# A minibinder against L-threonylcarbamoyladenylate synthase

We start with a 93-residue minibinder that lays its first and third helices, along with its N-terminal loop, against L-threonylcarbamoyladenylate synthase from the Asgard group. Every complex we look at is a predicted structure, and every effect on binding is computed from it rather than measured.

The target, possibly one domain of the full protein: MIIEIENLEPKKEIIDQVVQILKKGGLIVYPTETAYGLGCDAFNIKAIEKIYEIKSRPLDNPLPVIVDSITMIEQIAFMQDNAKILIEKYYPGPLVIALKKKDIIPDILNKDGIAFRISSNELIKNIVEKFGKPIVSTSANQTGAKPPYTITDVLETIDEKDVDIILDAGVLEQNKPSTIVDFVMPNSPQIMREGAITAKEILQTLNIEEEKWEQHLKYQKK

The starting binder: QRPLAELTPEDQRRLRRFRKRIRRALEESEVAARLRRRFSEEETERLLRYARITALTKFSRFLQENAPGVSPEQEEEEFRALLDDALAALARQ

The two are predicted to dock like this:
């Protein structure tokens, strides 16, 4: 089922419909501030397995989640002071943070940690709030494909029959991907991907000395 | 270790075809029939799904490692190898 989203403000009826699909272990395609996402209930193992199959994603490649608040983050992960500084400055927004997970997170999602963000897209933000649990958030494409910015892009690699609802917000802006900061690895923070927020901004925000910046960069420089 | 190449639209189509082929081959296999006699419908589906995910992941990596594309002979050889591996893994259940 494809539902067109014509307004910037999400309708209560659409949010309620998506929440019911999630409660039944359904799969959803939804817009974000970066690309179209593919998601499910983050605690529904069968739904998570379907996402891995649809994406042809290695089982050892963790899946991130969208959360609605610091309160929800603290239910699934062990908070750190430096992560809290980044959350308070950059959320909602295009920043993914990984923290050591609590036992509530299924190992299939992530064995050692949990990566999350608070999305600035009002539709998915309201869905997560109403659902009351984290939602899996990965690009709505097969592994190795380009990020999808239209539903046409989504349907190039994702079979419509494999998902329960598609929220069509039209053509998304091709913004830079989320920056990824890992607090689980040794020598944290580790910047795993430089995206919409530069490594310089992150390291300056955390008051990390410039002479030490190189040891915090784990992505390939261009 | 070099980054994996991005899959072309043609490789994306190969991956979708592989997904249909491997699903059909595993569902119709004698190994699957034996699993259905030993396990619940739900557990059998879970075992078959994990076999499919493993095969899909390996085939996706094969495509990325052989960019910008593979010959039909390479594709068929890899399918047979991955199917045999999946059947062997399921048979050990």
């Amino acid at each position: 089922m494809i539902i067109e989203i014509e307004n910037l403000e999400p309708k209560k009826e659409i949010i309620d419909q998506v929440v019911q699909i999630l409660k039944k272990g359904g799969l959803i395609v939804y817009p974000t501030e970066t690309a179209y996402g593919l998601g499910c209930d983050a605690f529904n193992i069968k739904a998570i397995e379907k996402i891995y199959e649809i994406k042809s994603r290695p089982l050892d490649n963790p899946l991130p989640v969208i959360v609605d608040s610091i309160t929800m983050i603290e239910q699934i992960a062990f908070m750190q002071d430096n992560a809290k500084i980044l959350i308070e400055k950059y959320y909602p927004g295009p920043l993914v943070i990984a923290l050591k997970k609590k036992d509530i997170i299924p190992d299939i999602l992530n064995k050692d940690g949990i990566a999350f963000r608070i999305s600035s897209n009002e539709l998915i933000k309201n869905i997560v709030e109403k659902f009351g649990k984290p939602i899996v958030s990965t690009s709505a494409n097969q592994t190795g494909a380009k990020p999808p910015y239209t539903i046409t892009d989504v349907l190039e690699t994702i079979d419509e029959k494999d998902v329960d609802i598609i929220l069509d917000a039209g053509v998304l802006e091709q913004n830079k991907p989320s920056t990824i900061v890992d607090f689980v690895m040794p020598n944290s923070p580790q910047i795993m991907r430089e995206g919409a927020i530069t490594a310089k901004e992150i390291l300056q925000t955390l008051n990390i000395e410039e002479e030490k910046w190189e040891q915090h960069l784990k992505y390939q420089k261009k | 270790q070099r980054p994996l190449a991005e899959l072309t639209p043609e490789d994306q189509r190969r991956l979708r075809r592989f997904r249909k082929r491997i699903r059909r081959a595993l569902e119709e296999s004698e190994v699957a029939a034996r699993l259905r006699r030993r396990f619940s419908e739900e557990e059998t589906e879970r075992l078959l799904r994990y076999a499919r995910i493993t095969a899909l992941t390996k085939f996706s990596r094969f495509l990325q490692e052989n960019a910008p594309g593979v010959s039909p002979e390479q594709e068929e050889e890899e399918f047979r190898a991955l199917l045999d591996d999946a059947l062997a893994a399921l048979a050990r259940q």

The binder's third helix rests on the target's helical E49, Y52 and E53 and on the loop from S56 to L59. Its first helix reaches target E53, I54, Q142, E156, T157 and D162, while its N-terminal loop runs beside target G144 and K146.

Each mutant carries one replacement in the binder, and we compare it with the incumbent, the best design so far.

## R49K

Binder R49, in the third helix, packs against target E49 and forms salt bridges with both E49 and E53. With lysine in its place, the mutant is far less likely to bind, by the model. No reliable pose emerges, so we cannot read new contacts. Lysine keeps the charge, which suggests that arginine's reach and broad guanidinium group matter between these glutamates.

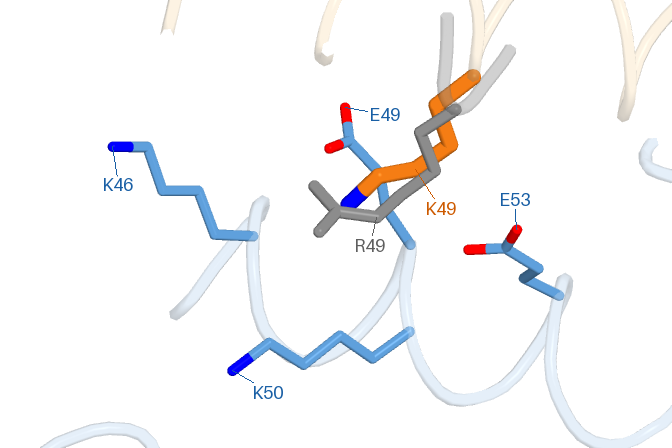
R49K near target K46, E49, K50 and E53, with the old side chain gray, the new one orange and target residues blue. Dashes in these pictures mark polar contacts in a single prediction; the text counts only contacts that most of the models share.

## R61H

Binder R61 has no consistent contact with the target. Histidine here scores below the incumbent, although it gains a hydrogen bond to target D60. Perhaps losing a positive charge near that aspartate costs more than the bond returns.

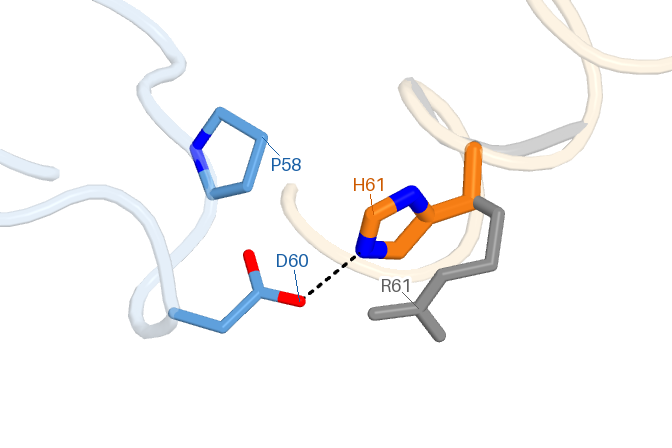
R61H beside target P58 and D60, with the old binder laid onto the new pose.

## P3V

P3 sits in the binder's N-terminal loop without a lasting target contact. Valine is computed to be strongly unfavorable. It stays clear of the target too, but contacts shift elsewhere: binder I53 gains packing on target E49, for example, while binder R49 loses its salt bridge to target E53 and binder Y50 its hydrogen bond to target E49. The effect seems indirect, and nothing local explains it.

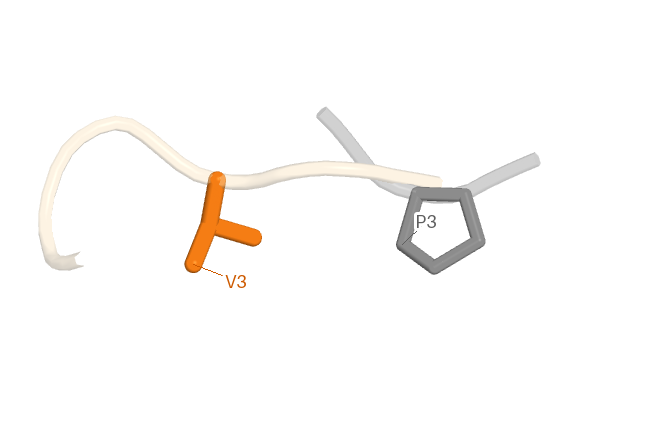
P3V, with the old binder laid onto the new pose and no target residue near enough to draw.

## E6Y

Further along that loop, binder E6 lies against target K146. The tyrosine mutant scores about level with the incumbent. Tyrosine keeps the K146 contact and adds packing on target A145, so the negative charge appears dispensable, and the extra surface brings no clear benefit.

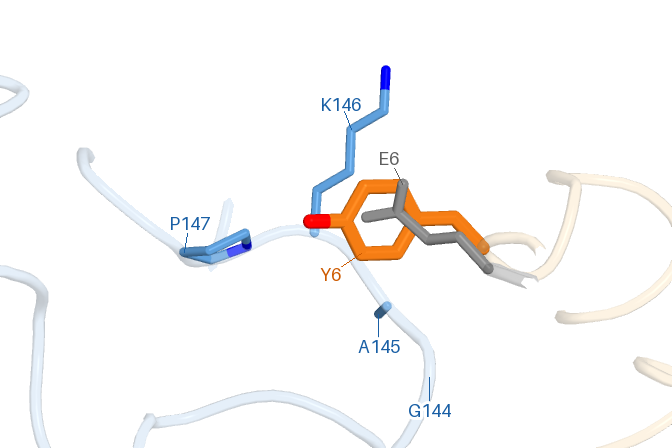
E6Y beside target G144, A145, K146 and P147.

## L56M

Binder L56, in the third helix, packs on target S56. Methionine puts the mutant far below the incumbent. It still touches S56 and now reaches target E53 as well. Methionine is more flexible than leucine, but these contacts do not account for so large a drop.

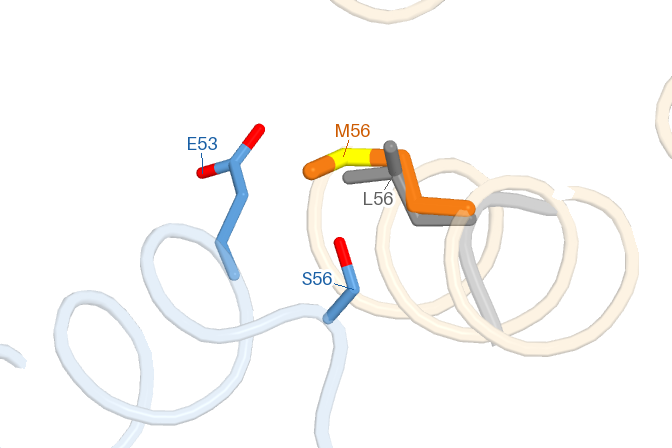
L56M with target E53 and S56.

## T57Y

Next door, binder T57 hydrogen-bonds to the backbone of target R57 and packs on target P58. By the model, tyrosine makes binding much less likely. The P58 packing survives, but the hydrogen bond goes, as do binder L7's packing on target G144 and binder R23's salt bridge to target E53. Tyrosine's hydroxyl probably sits too far out to replace threonine's, and the ring may nudge the binder out of position.

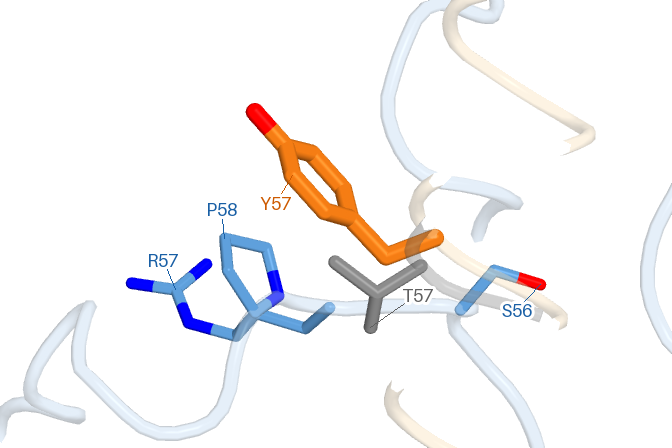
T57Y against target S56, R57 and P58.

## R61Y

We return to binder R61, which holds no steady contact, and try tyrosine. This replacement is computed to be unfavorable. The ring packs on target P58 and D60 and hydrogen-bonds to D60, and binder L4 picks up contacts too. Meanwhile, binder R16 loses its bond to the target's E156 backbone, and binder R49 its salt bridge to target E53. Both histidine and tyrosine engage D60 and fare worse, so arginine's charge may help from a distance.

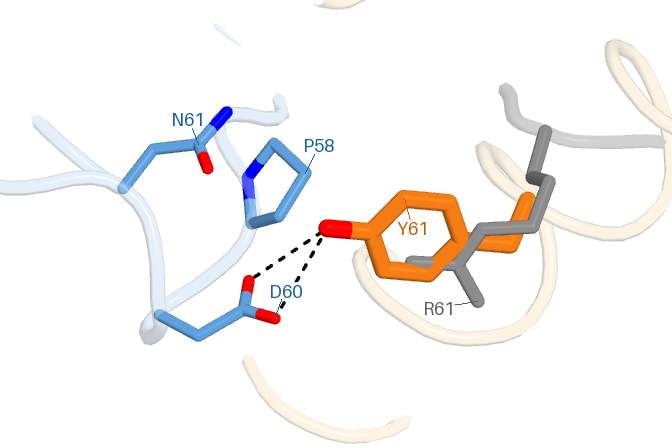
R61Y beside target P58, D60 and N61.

## R19K

In the first helix, binder R19 hydrogen-bonds to the backbone of target I54 and forms a salt bridge with target D162. The lysine mutant scores far below the incumbent. Lysine packs on target E53 and bonds to the backbone of E53 and I54, but misses D162. Among other shifts, binder R16 and Y50 lose their hydrogen bonds to the target. Arginine's longer, forked end likely connects separate parts of this surface in a way lysine cannot.

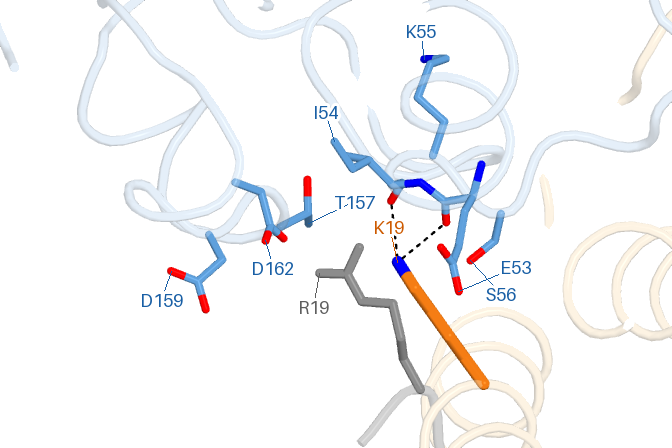
R19K among target E53, I54, K55, S56, T157, D159 and D162.

## L7A

Binder L7 packs on target G144, and their backbones share a hydrogen bond. Alanine is computed to be highly unfavorable, and the complex no longer settles into a trustworthy pose. Alanine could make the same backbone bond in principle, so leucine's side chain may be what holds the loop in place to form it.

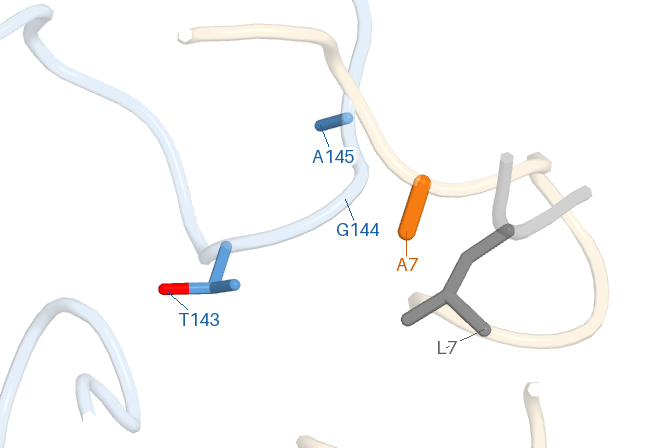
L7A near target T143, G144 and A145, with the mutant laid onto the earlier design's pose.

## E6A

Now binder E6, which packs on target K146, becomes alanine. The model finds this mutant much less likely to bind. Alanine loses K146 and only grazes target G144. Since uncharged tyrosine is tolerated, the likely problem is a side chain too short to lie along the lysine.

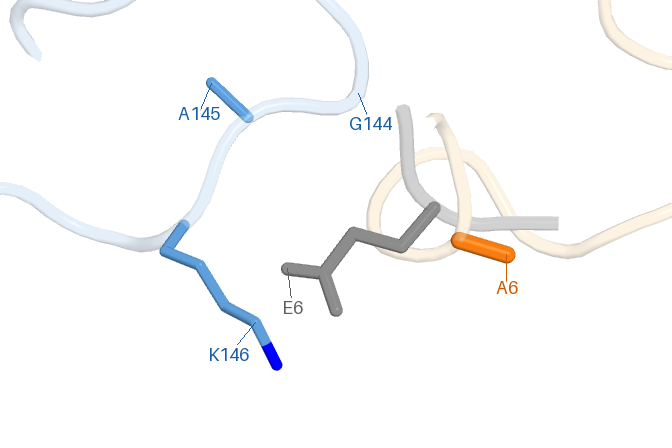
E6A beside target G144, A145 and K146.

## P3R

Binder P3, with no regular target partner, now becomes arginine. Predicted binding is essentially unchanged. Arginine finds no steady partner either; elsewhere, binder R19 gains a hydrogen bond to target Q142 and binder L7 loses its packing on target G144. Proline is thus not required, and the contacts leave open why valine fares so much worse.

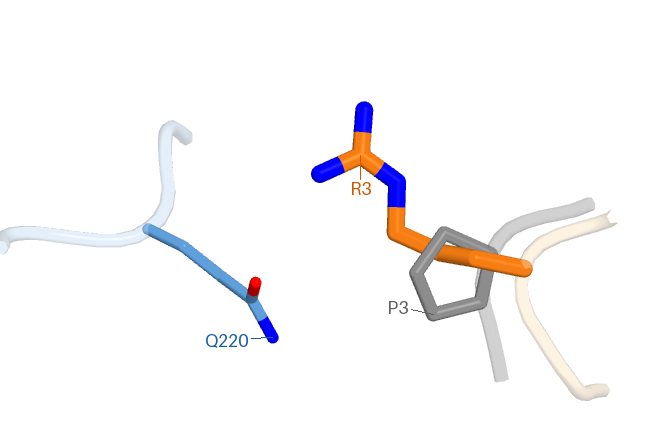
R3 replacing P3, with target Q220.

## L15Q

Binder L15, in the first helix, packs on target Q142. Glutamine scores above the incumbent, so this mutant takes over and we carry L15Q forward. The new side chain keeps the Q142 packing and adds a hydrogen bond to target S56. A serine and a glutamine make a polar neighborhood, which plausibly suits an amide better than a hydrocarbon.

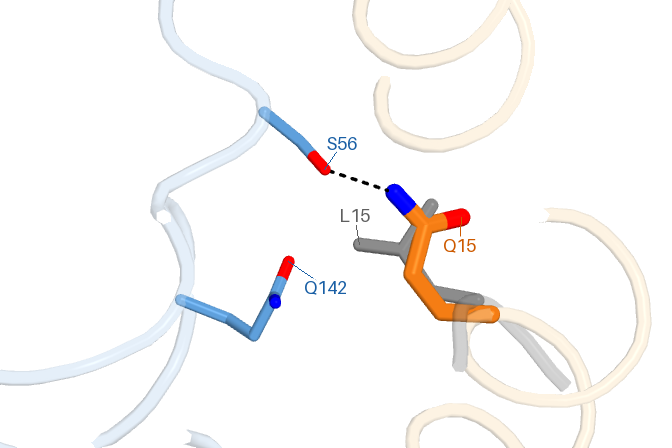
L15Q with target S56 and Q142.

## E6Q

In the new incumbent, binder E6 still packs on target K146. Changing it to glutamine is computed to be roughly neutral. The packing remains, and elsewhere binder E45 gains a salt bridge to target K46. Glutamate, tyrosine and glutamine all reach K146 while alanine does not, which points to length rather than charge.

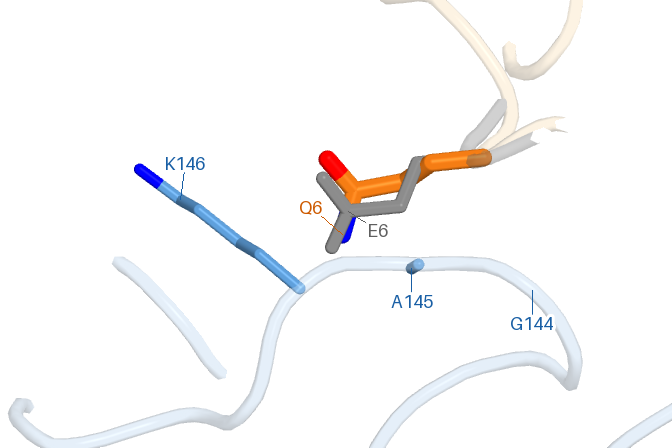
E6Q beside target G144, A145 and K146.

## L7S

Binder L7, with its packing and backbone bond to target G144, is replaced by serine. The mutant is less likely to bind, by the model. Serine merely brushes target G144 and A145, and the backbone bond is gone. As with alanine, a small side chain seems unable to keep the loop seated.

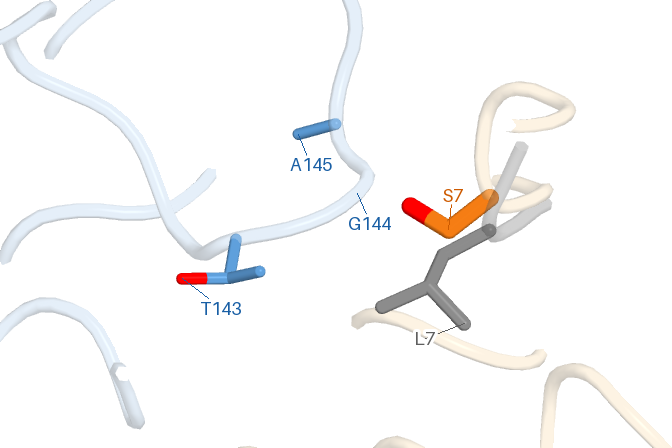
L7S near target T143, G144 and A145.

## Q12L

In the incumbent, binder Q12 packs on target T157 from the first helix, without the hydrogen bond to target Q142 that it makes in the starting design. Leucine is computed to be favorable, and this mutant, with both Q12L and L15Q, becomes the incumbent. Leucine keeps the T157 packing, while binder Q15 switches its hydrogen bond from target S56 to Q142. A nonpolar side chain probably suits threonine's methyl group better, and the shift of Q15 may contribute.

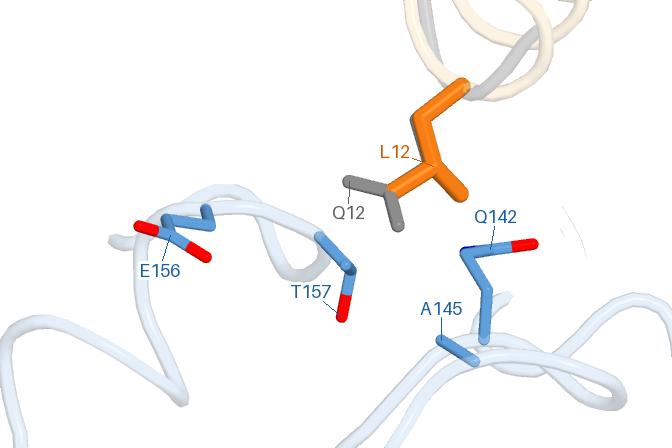
Q12L among target Q142, A145, E156 and T157.

## L56Y

Binder L56, still resting on target S56, now becomes tyrosine. The mutant scores about the same as the incumbent, so leucine stays. Tyrosine packs on target E53 and S56, and binder R19 loses a hydrogen bond to target Q142. Methionine touches the same residues and fares far worse, albeit in an earlier design, so neither bulk nor these contacts explain the difference.

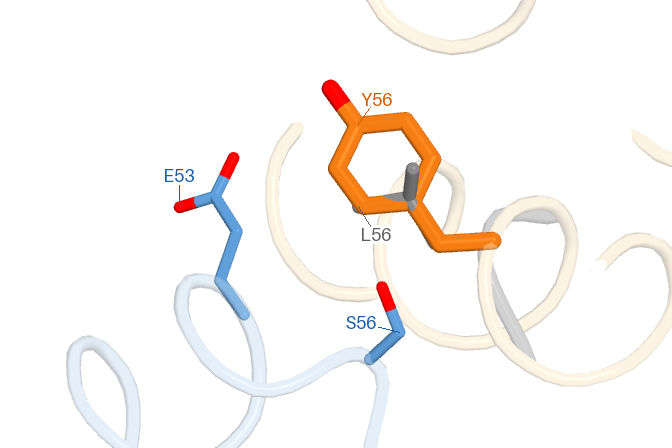
L56Y with target E53 and S56.

## K20R

Binder K20, in the first helix, has no persistent target contact. Arginine leaves the predicted chance of binding about where it is, and we keep lysine. The new side chain also stays off the target, so the swap presumably has little to act on.

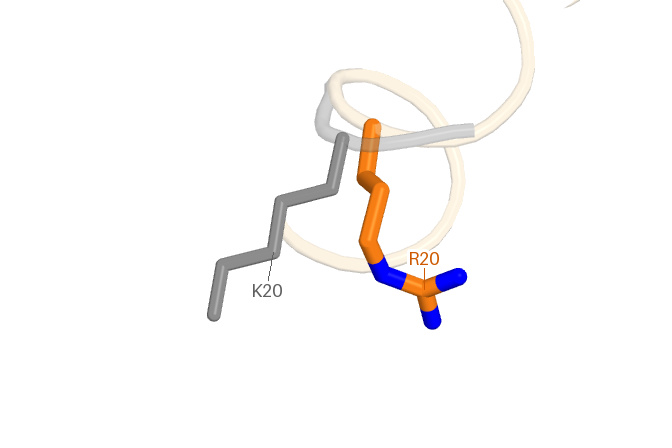
K20R, with no target residue near enough to draw.

## What this target wants from a binder

The best design carries Q12L and L15Q. It scores far above the starting design, and its interface is predicted with confidence.

Its sequence: QRPLAELTPEDLRRQRRFRKRIRRALEESEVAARLRRRFSEEETERLLRYARITALTKFSRFLQENAPGVSPEQEEEEFRALLDDALAALARQ

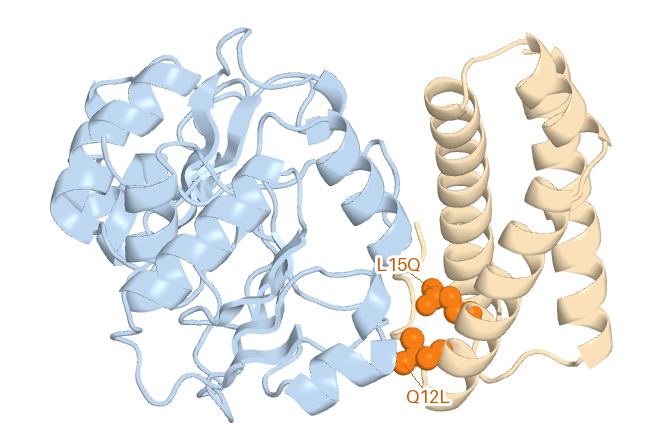
The whole final complex, with the target pale blue, the binder pale orange and the side chains that differ from the start as orange spheres.

The predictions favor arginines facing the target's acidic helix. In this design, binder R46 pairs with target E49, and binder R23, R49 and R52 with target E53. Binder R19 hydrogen-bonds to target S56 and Q142 and to the backbone of E53 and I54. Of these arginines, only R19 and R49 are tested, and lysine is a poor substitute for either.

Around them, binder Y50 and I53 pack on target L59 and the neighboring helix, and binder R16 bonds to the target's E156 backbone, though none of these is varied. Small threonine is preferred to tyrosine at binder position 57, against target P58. At binder position 56, the model accepts leucine or tyrosine and disfavors methionine.

Along the first helix, the predictions favor leucine at position 12 against target T157, and glutamine at position 15 to hydrogen-bond with target Q142. In the binder's loop, they favor leucine at position 7 against target G144 and a side chain at position 6 long enough to reach target K146.

By the model, we should avoid small residues at binder positions 6 and 7, valine at 3, and histidine or tyrosine at 61. An added contact is not enough on its own: the favored replacements keep the existing packing and appear to match the polarity of the surface they meet.